The target, a metalloendopeptidase from Neopterygii: MLAAFKMISDQTCILFHEYTNEMNYIEFISGTGCASYVGFQGGAQPLYFGRGCNVGNLCHELMHALGLHHEHTQPDRDQFVTIQWDNVVSGKEDNFKVKEGDTQDLPYDYDSIMHYGMYYFSSNRNPTIDSKKSGVQIGQRNHLSPLDIARLNKLYQCE

The starting design, a minibinder of 78 residues: MKTLRELVVDKAAERVEKAMEETGGLNLVVPIVVDIVPKGVEPTKENYPDAWENKDVPRSKKLEVDNPDLDGEVELFQ

Folding the sequences together gives this model.
Amino acid sequence: MLAAFKMISDQTCILFHEYTNEMNYIEFISGTGCASYVGFQGGAQPLYFGRGCNVGNLCHELMHALGLHHEHTQPDRDQFVTIQWDNVVSGKEDNFKVKEGDTQDLPYDYDSIMHYGMYYFSSNRNPTIDSKKSGVQIGQRNHLSPLDIARLNKLYQCE
Amino acid sequence: MKTLRELVVDKAAERVEKAMEETGGLNLVVPIVVDIVPKGVEPTKENYPDAWENKDVPRSKKLEVDNPDLDGEVELFQ
């Protein structure tokens, strides 16, 4: 827990502190897997963490709560990855659709903690996402990339 | 020596970790507050200039589930 909070607070203007009587807060809930809503929801907003949720996964969910979508859904994603739709689990295609928004004038980031891995939602163990750039890996959950930090700092105007 | 900022974050993490120990990770519900406080500014009530609710960031009512993944097989949680 501490490591995930520090990954964010040490490099941005985001701070996490103990609840007392505030109206708005993240409610950390034990559950199955890792999950969060994107951005401020108002009131108590759940963040689920459970089996398989290590420090990097928890940081990924915190980035969601702070307003970041998955990197592979950026408006410019088709210049950088190929979605292999035939390999996507039936009914899960929405997870690969482009989200409206802007790139904040930041380049596409294969190393983002918000990027899906090659096999996410694979129905047949074949890649659902192929990188167009050779020699890159996608789907890491170990660190915030420099661009993850820059994107958060731009969103919150941390300077 | 830890700064006040570091102590505040340490306390938030300790709160969650203690609750996990006390409950064995079952039925855990721990509230943590998000604030926007520039680095180098003390995190006091006078220095919380913007509420998280006032930030214009992307929002979605869709629950995003991350697969704890990467061993070549993809299973999704409900």
């Amino acid at each position: 827990m501490l490591a995930a909070f520090k990954m964010i607070s040490d490099q941005t203007c985001i701070l996490f502190h103990e609840y007392t009587n505030e109206m708005n807060y993240i409610e950390f809930i034990s559950g199955t897997g890792c999950a969060s809503y994107v951005g401020f929801q108002g009131g108590a907003q759940p963040l689920y963490f459970g089996r398989g949720c290590n420090v990097g996964n928890l940081c990924h969910e915190l980035m969601h709560a702070l307003g970041l979508h998955h990197e592979h859904t950026q408006p410019d994603r088709d210049q950088f990855v190929t979605i292999q739709w035939d390999n996507v689990v039936s009914g899960k295609e929405d997870n690969f659709k482009v989200k409206e928004g802007d790139t904040q004038d930041l380049p596409y980031d294969y190393d983002s903690i918000m990027h899906y891995g090659m096999y996410y939602f694979s129905s047949n163990r074949n890649p659902t996402i192929d990188s167009k750039k050779s020699g890159v890996q996608i789907g890491q959950r170990n660190h915030l990339s420099p661009l993850d930090i820059a994107r958060l700092n731009k969103l919150y105007q941390c300077e | 020596m830890k700064t006040l900022r570091e102590l505040v974050v340490d306390k938030a993490a300790e709160r969650v970790e203690k609750a996990m120990e006390e409950t064995g990770g079952l039925n855990l519900v721990v509230p943590i507050v998000v604030d926007i406080v520039p680095k180098g500014v003390e995190p006091t009530k006078e220095n919380y200039p913007d509420a998280w609710e006032n930030k214009d960031v992307p929002r979605s009512k869709k629950l995003e589930v991350d697969n704890p993944d990467l061993d070549g097989e993809v299973e999704l949680f409900q």

The site had three parts. The binder's helix lay against the target's first helix, around target L2 and F5. The binder's first strand made backbone hydrogen bonds with target L15, H17, I26, F28 and S30. A long loop then passed target F40 and Y156 and led to a second strand near target H60, H64 and H70. All structures and outcomes here were computed rather than measured, with each effect judged by comparing the scores of predicted interfaces.

Trial 1 changed L to F at position 28 in the binder's first strand, where leucine had rested against target S30 and F49. The edit was predicted to boost binding and was kept. Phenylalanine preserved those contacts and the backbone hydrogen bonds to target S30, and also reached target F28 and I29. The broader ring probably covered this hydrophobic patch more fully.

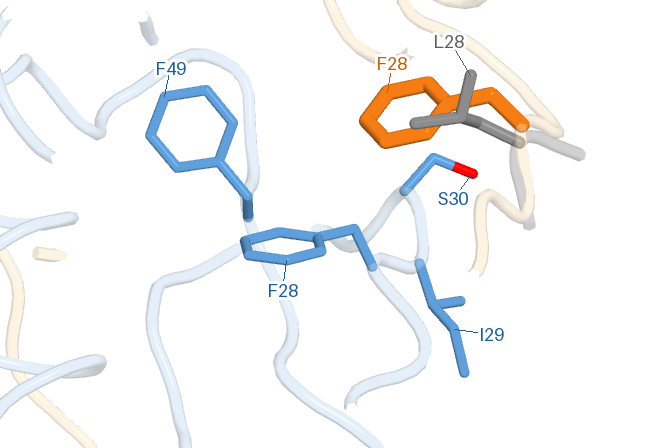
L to F at position 28, with the old side chain in gray, the new one in orange, and target F28, I29, S30 and F49 in blue. Dashes in these pictures mark polar contacts in a single prediction; only those that persist from model to model count as bonds in the text.

Trial 2 combined F to L at position 28 with E to R at position 64. The phenylalanine had covered the patch just described, while the second-strand glutamate had paired with the backbone of target S36 and touched H64. The variant was inferior by the score to the best design so far. Arginine added hydrogen bonds to target H70 and N95, but leucine gave up target F28 and I29. Undoing the earlier gain could explain the decline, so the arginine's own effect remained unknown.

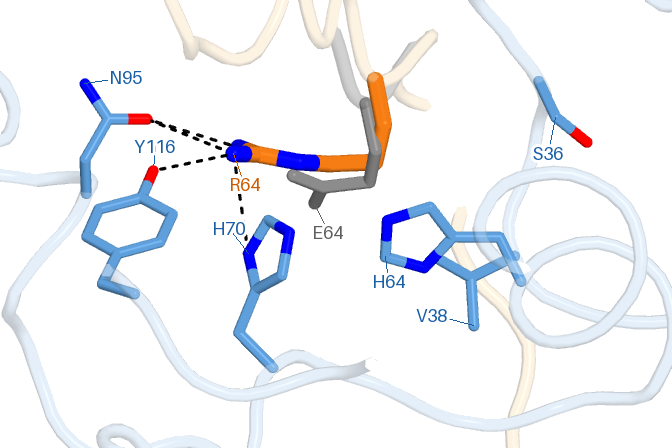
E to R at position 64, with target S36, V38, H64, H70, N95 and Y116.

Trial 3 changed L to K at position 7 and K to R at position 11 in the helix, and G to D at position 40 in a loop. Only the old lysine had a steady partner, target E18. Predicted affinity was higher, and all three edits were carried forward. Arginine still lay against target E18, and the other two made no lasting contact. Nearby, binder V9 gained target K6 and binder V16 gained target F5. The helix may have settled more favorably, but no single edit could be credited.

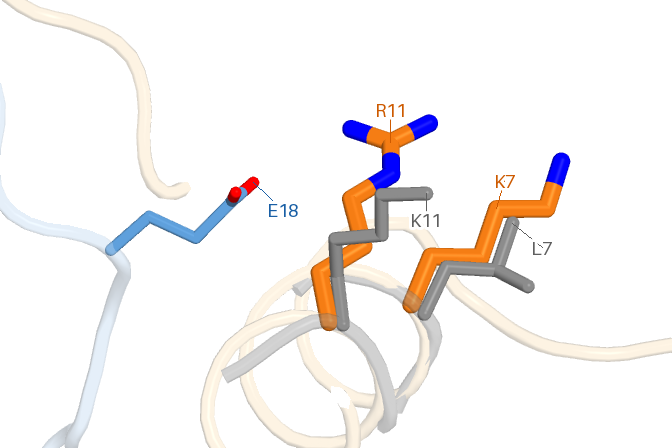
K to R at position 11 and L to K at position 7, with target E18.

Trial 4 made three edits: V to A at position 34, I to A at position 36 and D to N at position 56. In the first strand, valine had touched target F16 and I26, and isoleucine target C13 and Y156. The loop aspartate had no regular partner. The set was predicted to weaken binding and was dropped. Binder A34 retained only target F16, and binder A36 only target Y156, suggesting that the small methyl groups left hydrophobic space unfilled.

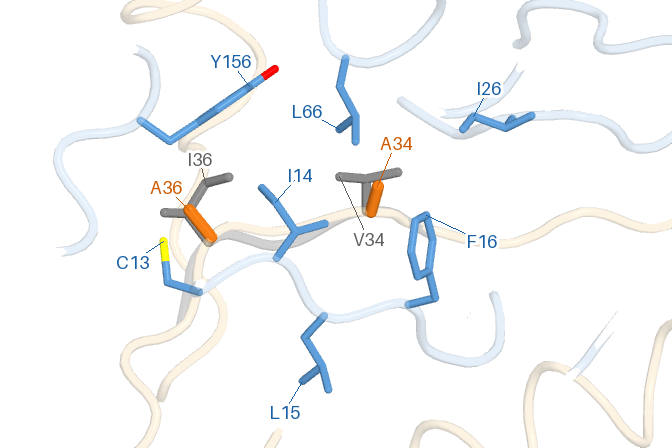
V to A at position 34 and I to A at position 36, with target C13, F16, I26 and Y156 among their neighbors.

Trial 5 changed D to N at position 56 alone, removing a charge that had no steady contact with the target. Predicted affinity was about the same, and the edit was not kept. Asparagine found no partner either, which pointed to the alanines as the likelier cause of the preceding loss.

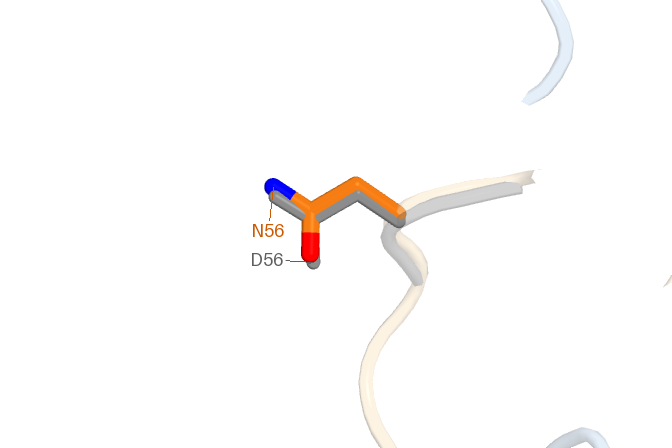
D to N at position 56, with no target residue close enough to draw.

Trial 6 changed R to Q at position 59, where the loop arginine had leaned on target F40 and hydrogen-bonded to its backbone. The score was essentially level, so the best design so far stood. Glutamine kept the hydrogen bond and lay against target G39 instead. A neutral polar side chain apparently served about as well as a charged one.

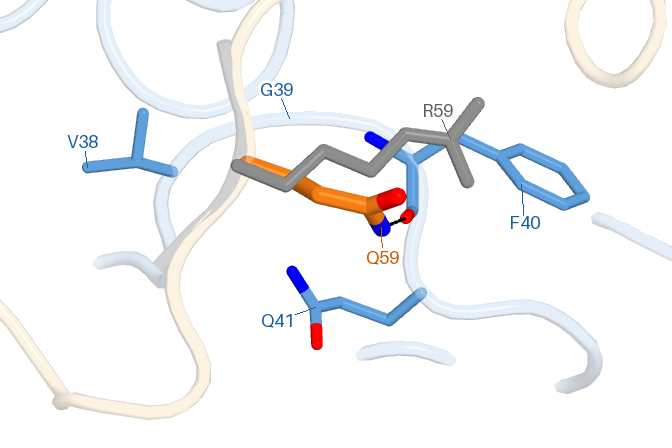
R to Q at position 59, with target V38, G39, F40 and Q41.

Trial 7 paired I to A at position 36 with D to N at position 56. Of the old residues, only isoleucine had steady partners, target C13 and Y156. By the model, this variant was less likely to bind, and it was discarded. Alanine again lost target C13, while asparagine only grazed target L155. Since the asparagine edit had been neutral alone, the cost probably came from removing isoleucine's branched hydrophobic bulk.

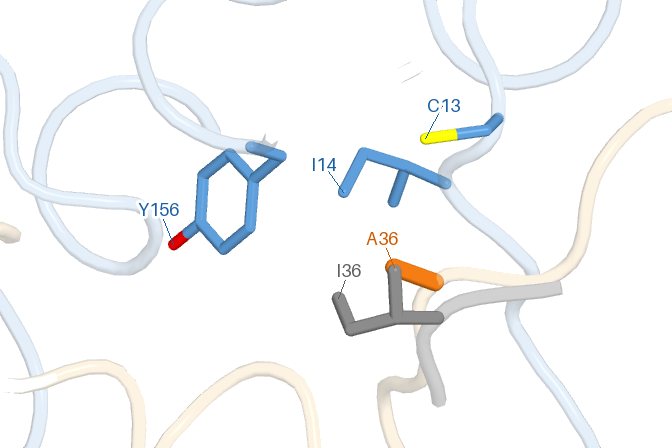
I to A at position 36, with target C13, I14 and Y156.

Trial 8 changed K to R at position 39, a loop residue that had hydrogen-bonded to the backbone of target D10 and touched T12. Predicted binding hardly moved, and lysine stayed. Arginine preserved both interactions and added target Q11, so either long, positive side chain seemed able to do the job.

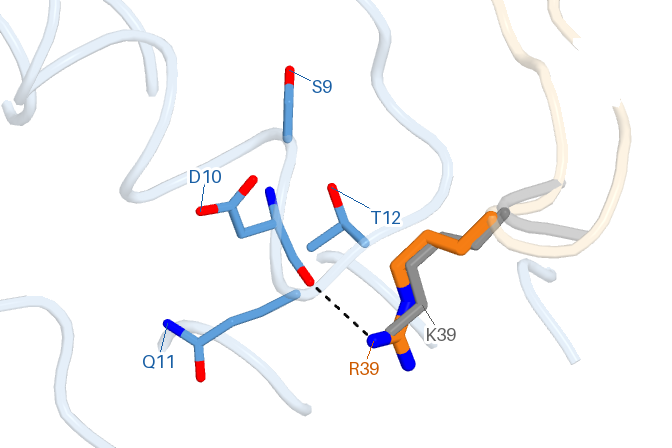
K to R at position 39, with target S9, D10, Q11 and T12.

Trial 9 changed A to V at position 13, V to A at position 29 and I to T at position 32. The helix alanine had touched target L2 and F5. In the strand, valine had met target E27 and I29, while isoleucine had nestled among target F5, F16 and F28 and paired with the backbone of I26. Predicted affinity was far lower, and the edits were rejected. Binder V13 kept only target L2, binder A29 merely brushed target Y19 and Y25, and binder T32 had no stable contact, suggesting a displaced strand. Polar threonine plausibly suited the aromatic cluster poorly, though its effect was not isolated.

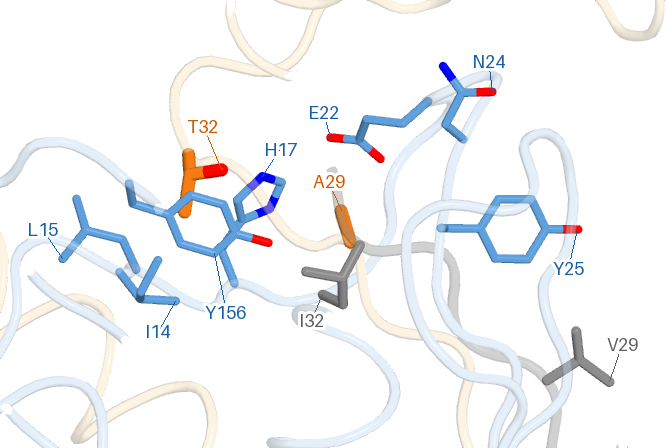
I to T at position 32 and V to A at position 29, with the old binder laid onto the new pose beside target I14, L15, H17, E22, N24, Y25 and Y156.

Trial 10 edited the helix: R to M at position 5, V to I at position 9 and E to M at position 17. Arginine had hydrogen-bonded to the backbone of target S9, T12 and I14, valine had touched target F5, K6 and S9, and glutamate had touched target M1 and bonded to the backbone of L2. The combination was predicted to diminish binding greatly and was not kept. Isoleucine met target F5 and L15, but neither methionine could replace the hydrogen bonds. Losing these polar anchors was a likely cause, although the edits were not tested separately.

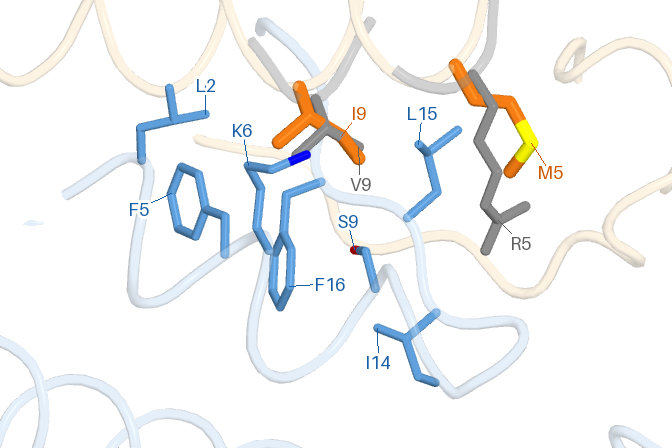
V to I at position 9 and R to M at position 5, with target L2, F5, K6, S9, I14, L15 and F16.

Trial 11 changed F to I at position 28, V to Y at position 33 and K to D at position 39. The ring had covered target F28, I29, S30 and F49, the strand valine had met target H17, Y19 and E22, and lysine had bonded to the backbone of target D10. The result was far inferior by the score and was set aside. Isoleucine held only target S30, tyrosine lost target Y19, and aspartate lost the hydrogen bond. Reduced packing and a negative charge near target D10 may each have contributed.

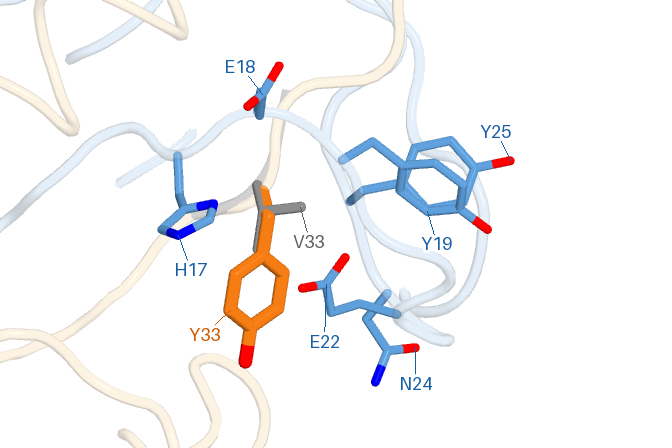
V to Y at position 33, with target H17, E18, Y19, E22, N24 and Y25.

Trial 12 combined V to A at position 30, Y to W at position 48 and K to E at position 55. The strand valine had paired with the backbone of target F28. In the loop, tyrosine had touched target H17, and lysine had rested on target Y156 and bonded to its backbone. The edits were predicted to weaken binding and were dropped. Alanine and tryptophan kept their predecessors' contacts, whereas glutamate let go of the target. That loss was a possible cause, but contacts also shifted elsewhere.

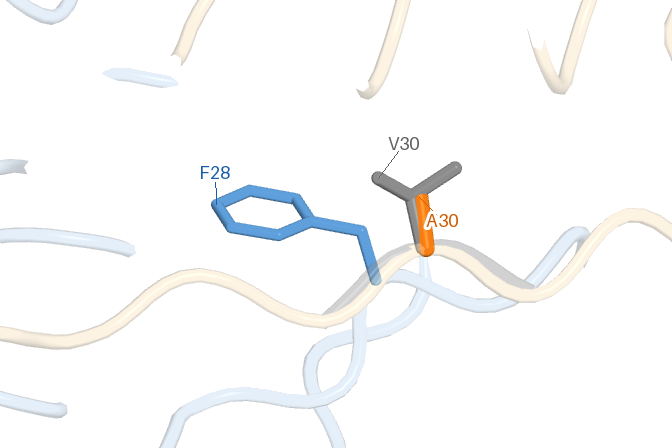
V to A at position 30, with target F28.

Trial 13 paired V to A at position 34 with P to D at position 49. Valine had touched target F16 and I26, while the loop proline had no steady partner. By the model, the variant was about as likely to bind as the best design so far, which remained in place. Alanine again lost target I26, and aspartate made no lasting contact. Position 34 thus seemed more tolerant of trimming than position 36, unless the aspartate had offset a loss.

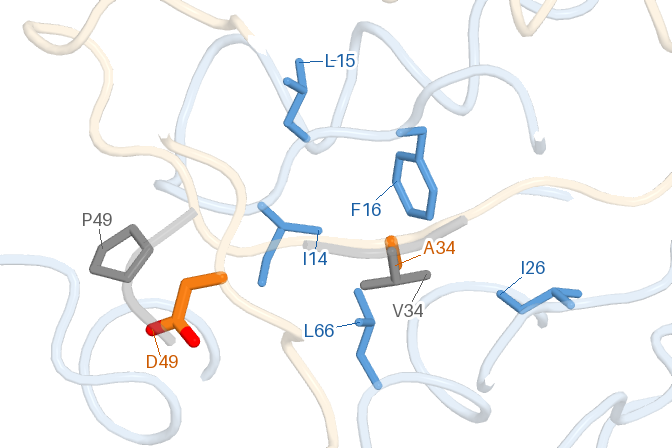
V to A at position 34 and P to D at position 49, with target I14, L15, F16, I26 and L66.

Trial 14 changed P to D at position 49 and D to K at position 50, adjacent loop residues with no consistent target contact. The pair was predicted to strengthen binding, and both edits were carried forward. Neither new side chain engaged the target. Elsewhere, binder R11 gained a salt bridge to target E18, binder I36 reached target I14 and binder W52 reached target Y25, while hydrogen bonds to target Y156 were lost. The loop may have rearranged, but the contacts did not clearly explain the gain.

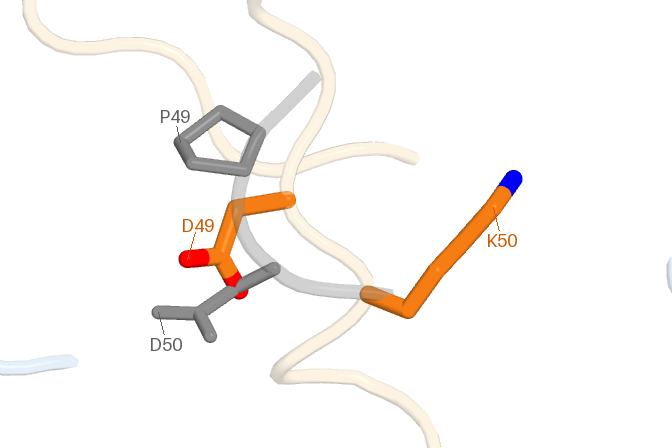
P to D at position 49 and D to K at position 50, with no target residue close enough to draw.

Trial 15 changed F to E at position 28 and D to L at position 56. In the best design so far, the ring had lain on target F28, I29 and S30, and aspartate had just skimmed target L155. Predicted affinity was lower, and neither edit was kept. Glutamate retained the backbone bonds to target S30 but none of the packing, and leucine found no partner. This fitted a preference for an aromatic ring at position 28, though leucine may have shared the cost.

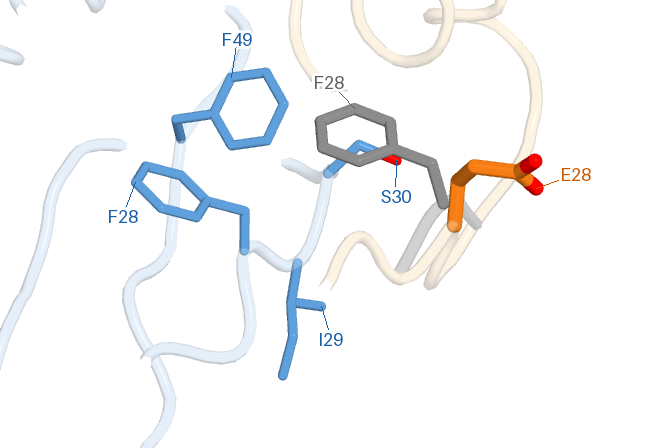
F to E at position 28, with target F28, I29, S30 and F49.

Trial 16 changed A to I at position 13, where the helix faced target L2 and F5. Predicted binding was essentially unchanged, so alanine stayed. Isoleucine added target K6, but binder A12 lost target F5 and binder V16 lost target M1. The extra bulk apparently traded some contacts for others.

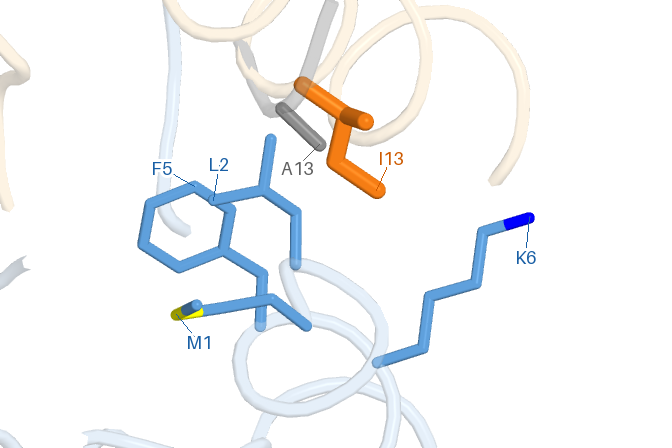
A to I at position 13, with target M1, L2, F5 and K6.

The best design overall came from trial 14 and was far superior to the start by the score. Carrying K7, R11, F28, D40, D49 and K50, its sequence was: MKTLREKVVDRAAERVEKAMEETGGLNFVVPIVVDIVPKDVEPTKENYDKAWENKDVPRSKKLEVDNPDLDGEVELFQ

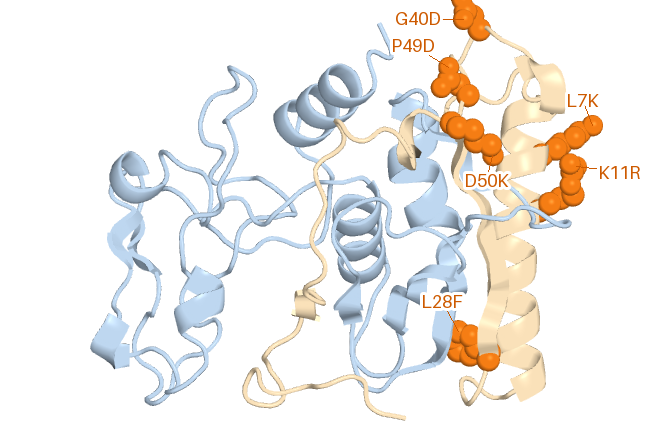
The final complex, with the target in pale blue, the binder in pale orange and the side chains that differ from the start as orange spheres.

Against this target, the predictions favored a first strand that combined backbone pairing with hydrophobic packing. The clearest evidence supported phenylalanine at binder position 28, over target F28 and I29, and a bulky aliphatic residue at position 36, against target C13 and Y156. Grouped edits suggested, less firmly, keeping binder I32 in the target's aromatic cluster and the side chains of binder R5, E17 and K39 as hydrogen-bond partners for the target's backbone, with arginine also acceptable at 39.

The predictions also favored the sets of charged residues at binder positions 7, 11 and 40 and at 49 and 50, although only R11 steadily touched the target. They tolerated isoleucine at 13, asparagine at 56 and glutamine at 59. They disfavored designs that replaced the ring at 28 or shrank 36, along with combinations that made 32 polar, stripped the helix of its hydrogen bonds to the target, or reversed the charge at 39 or 55.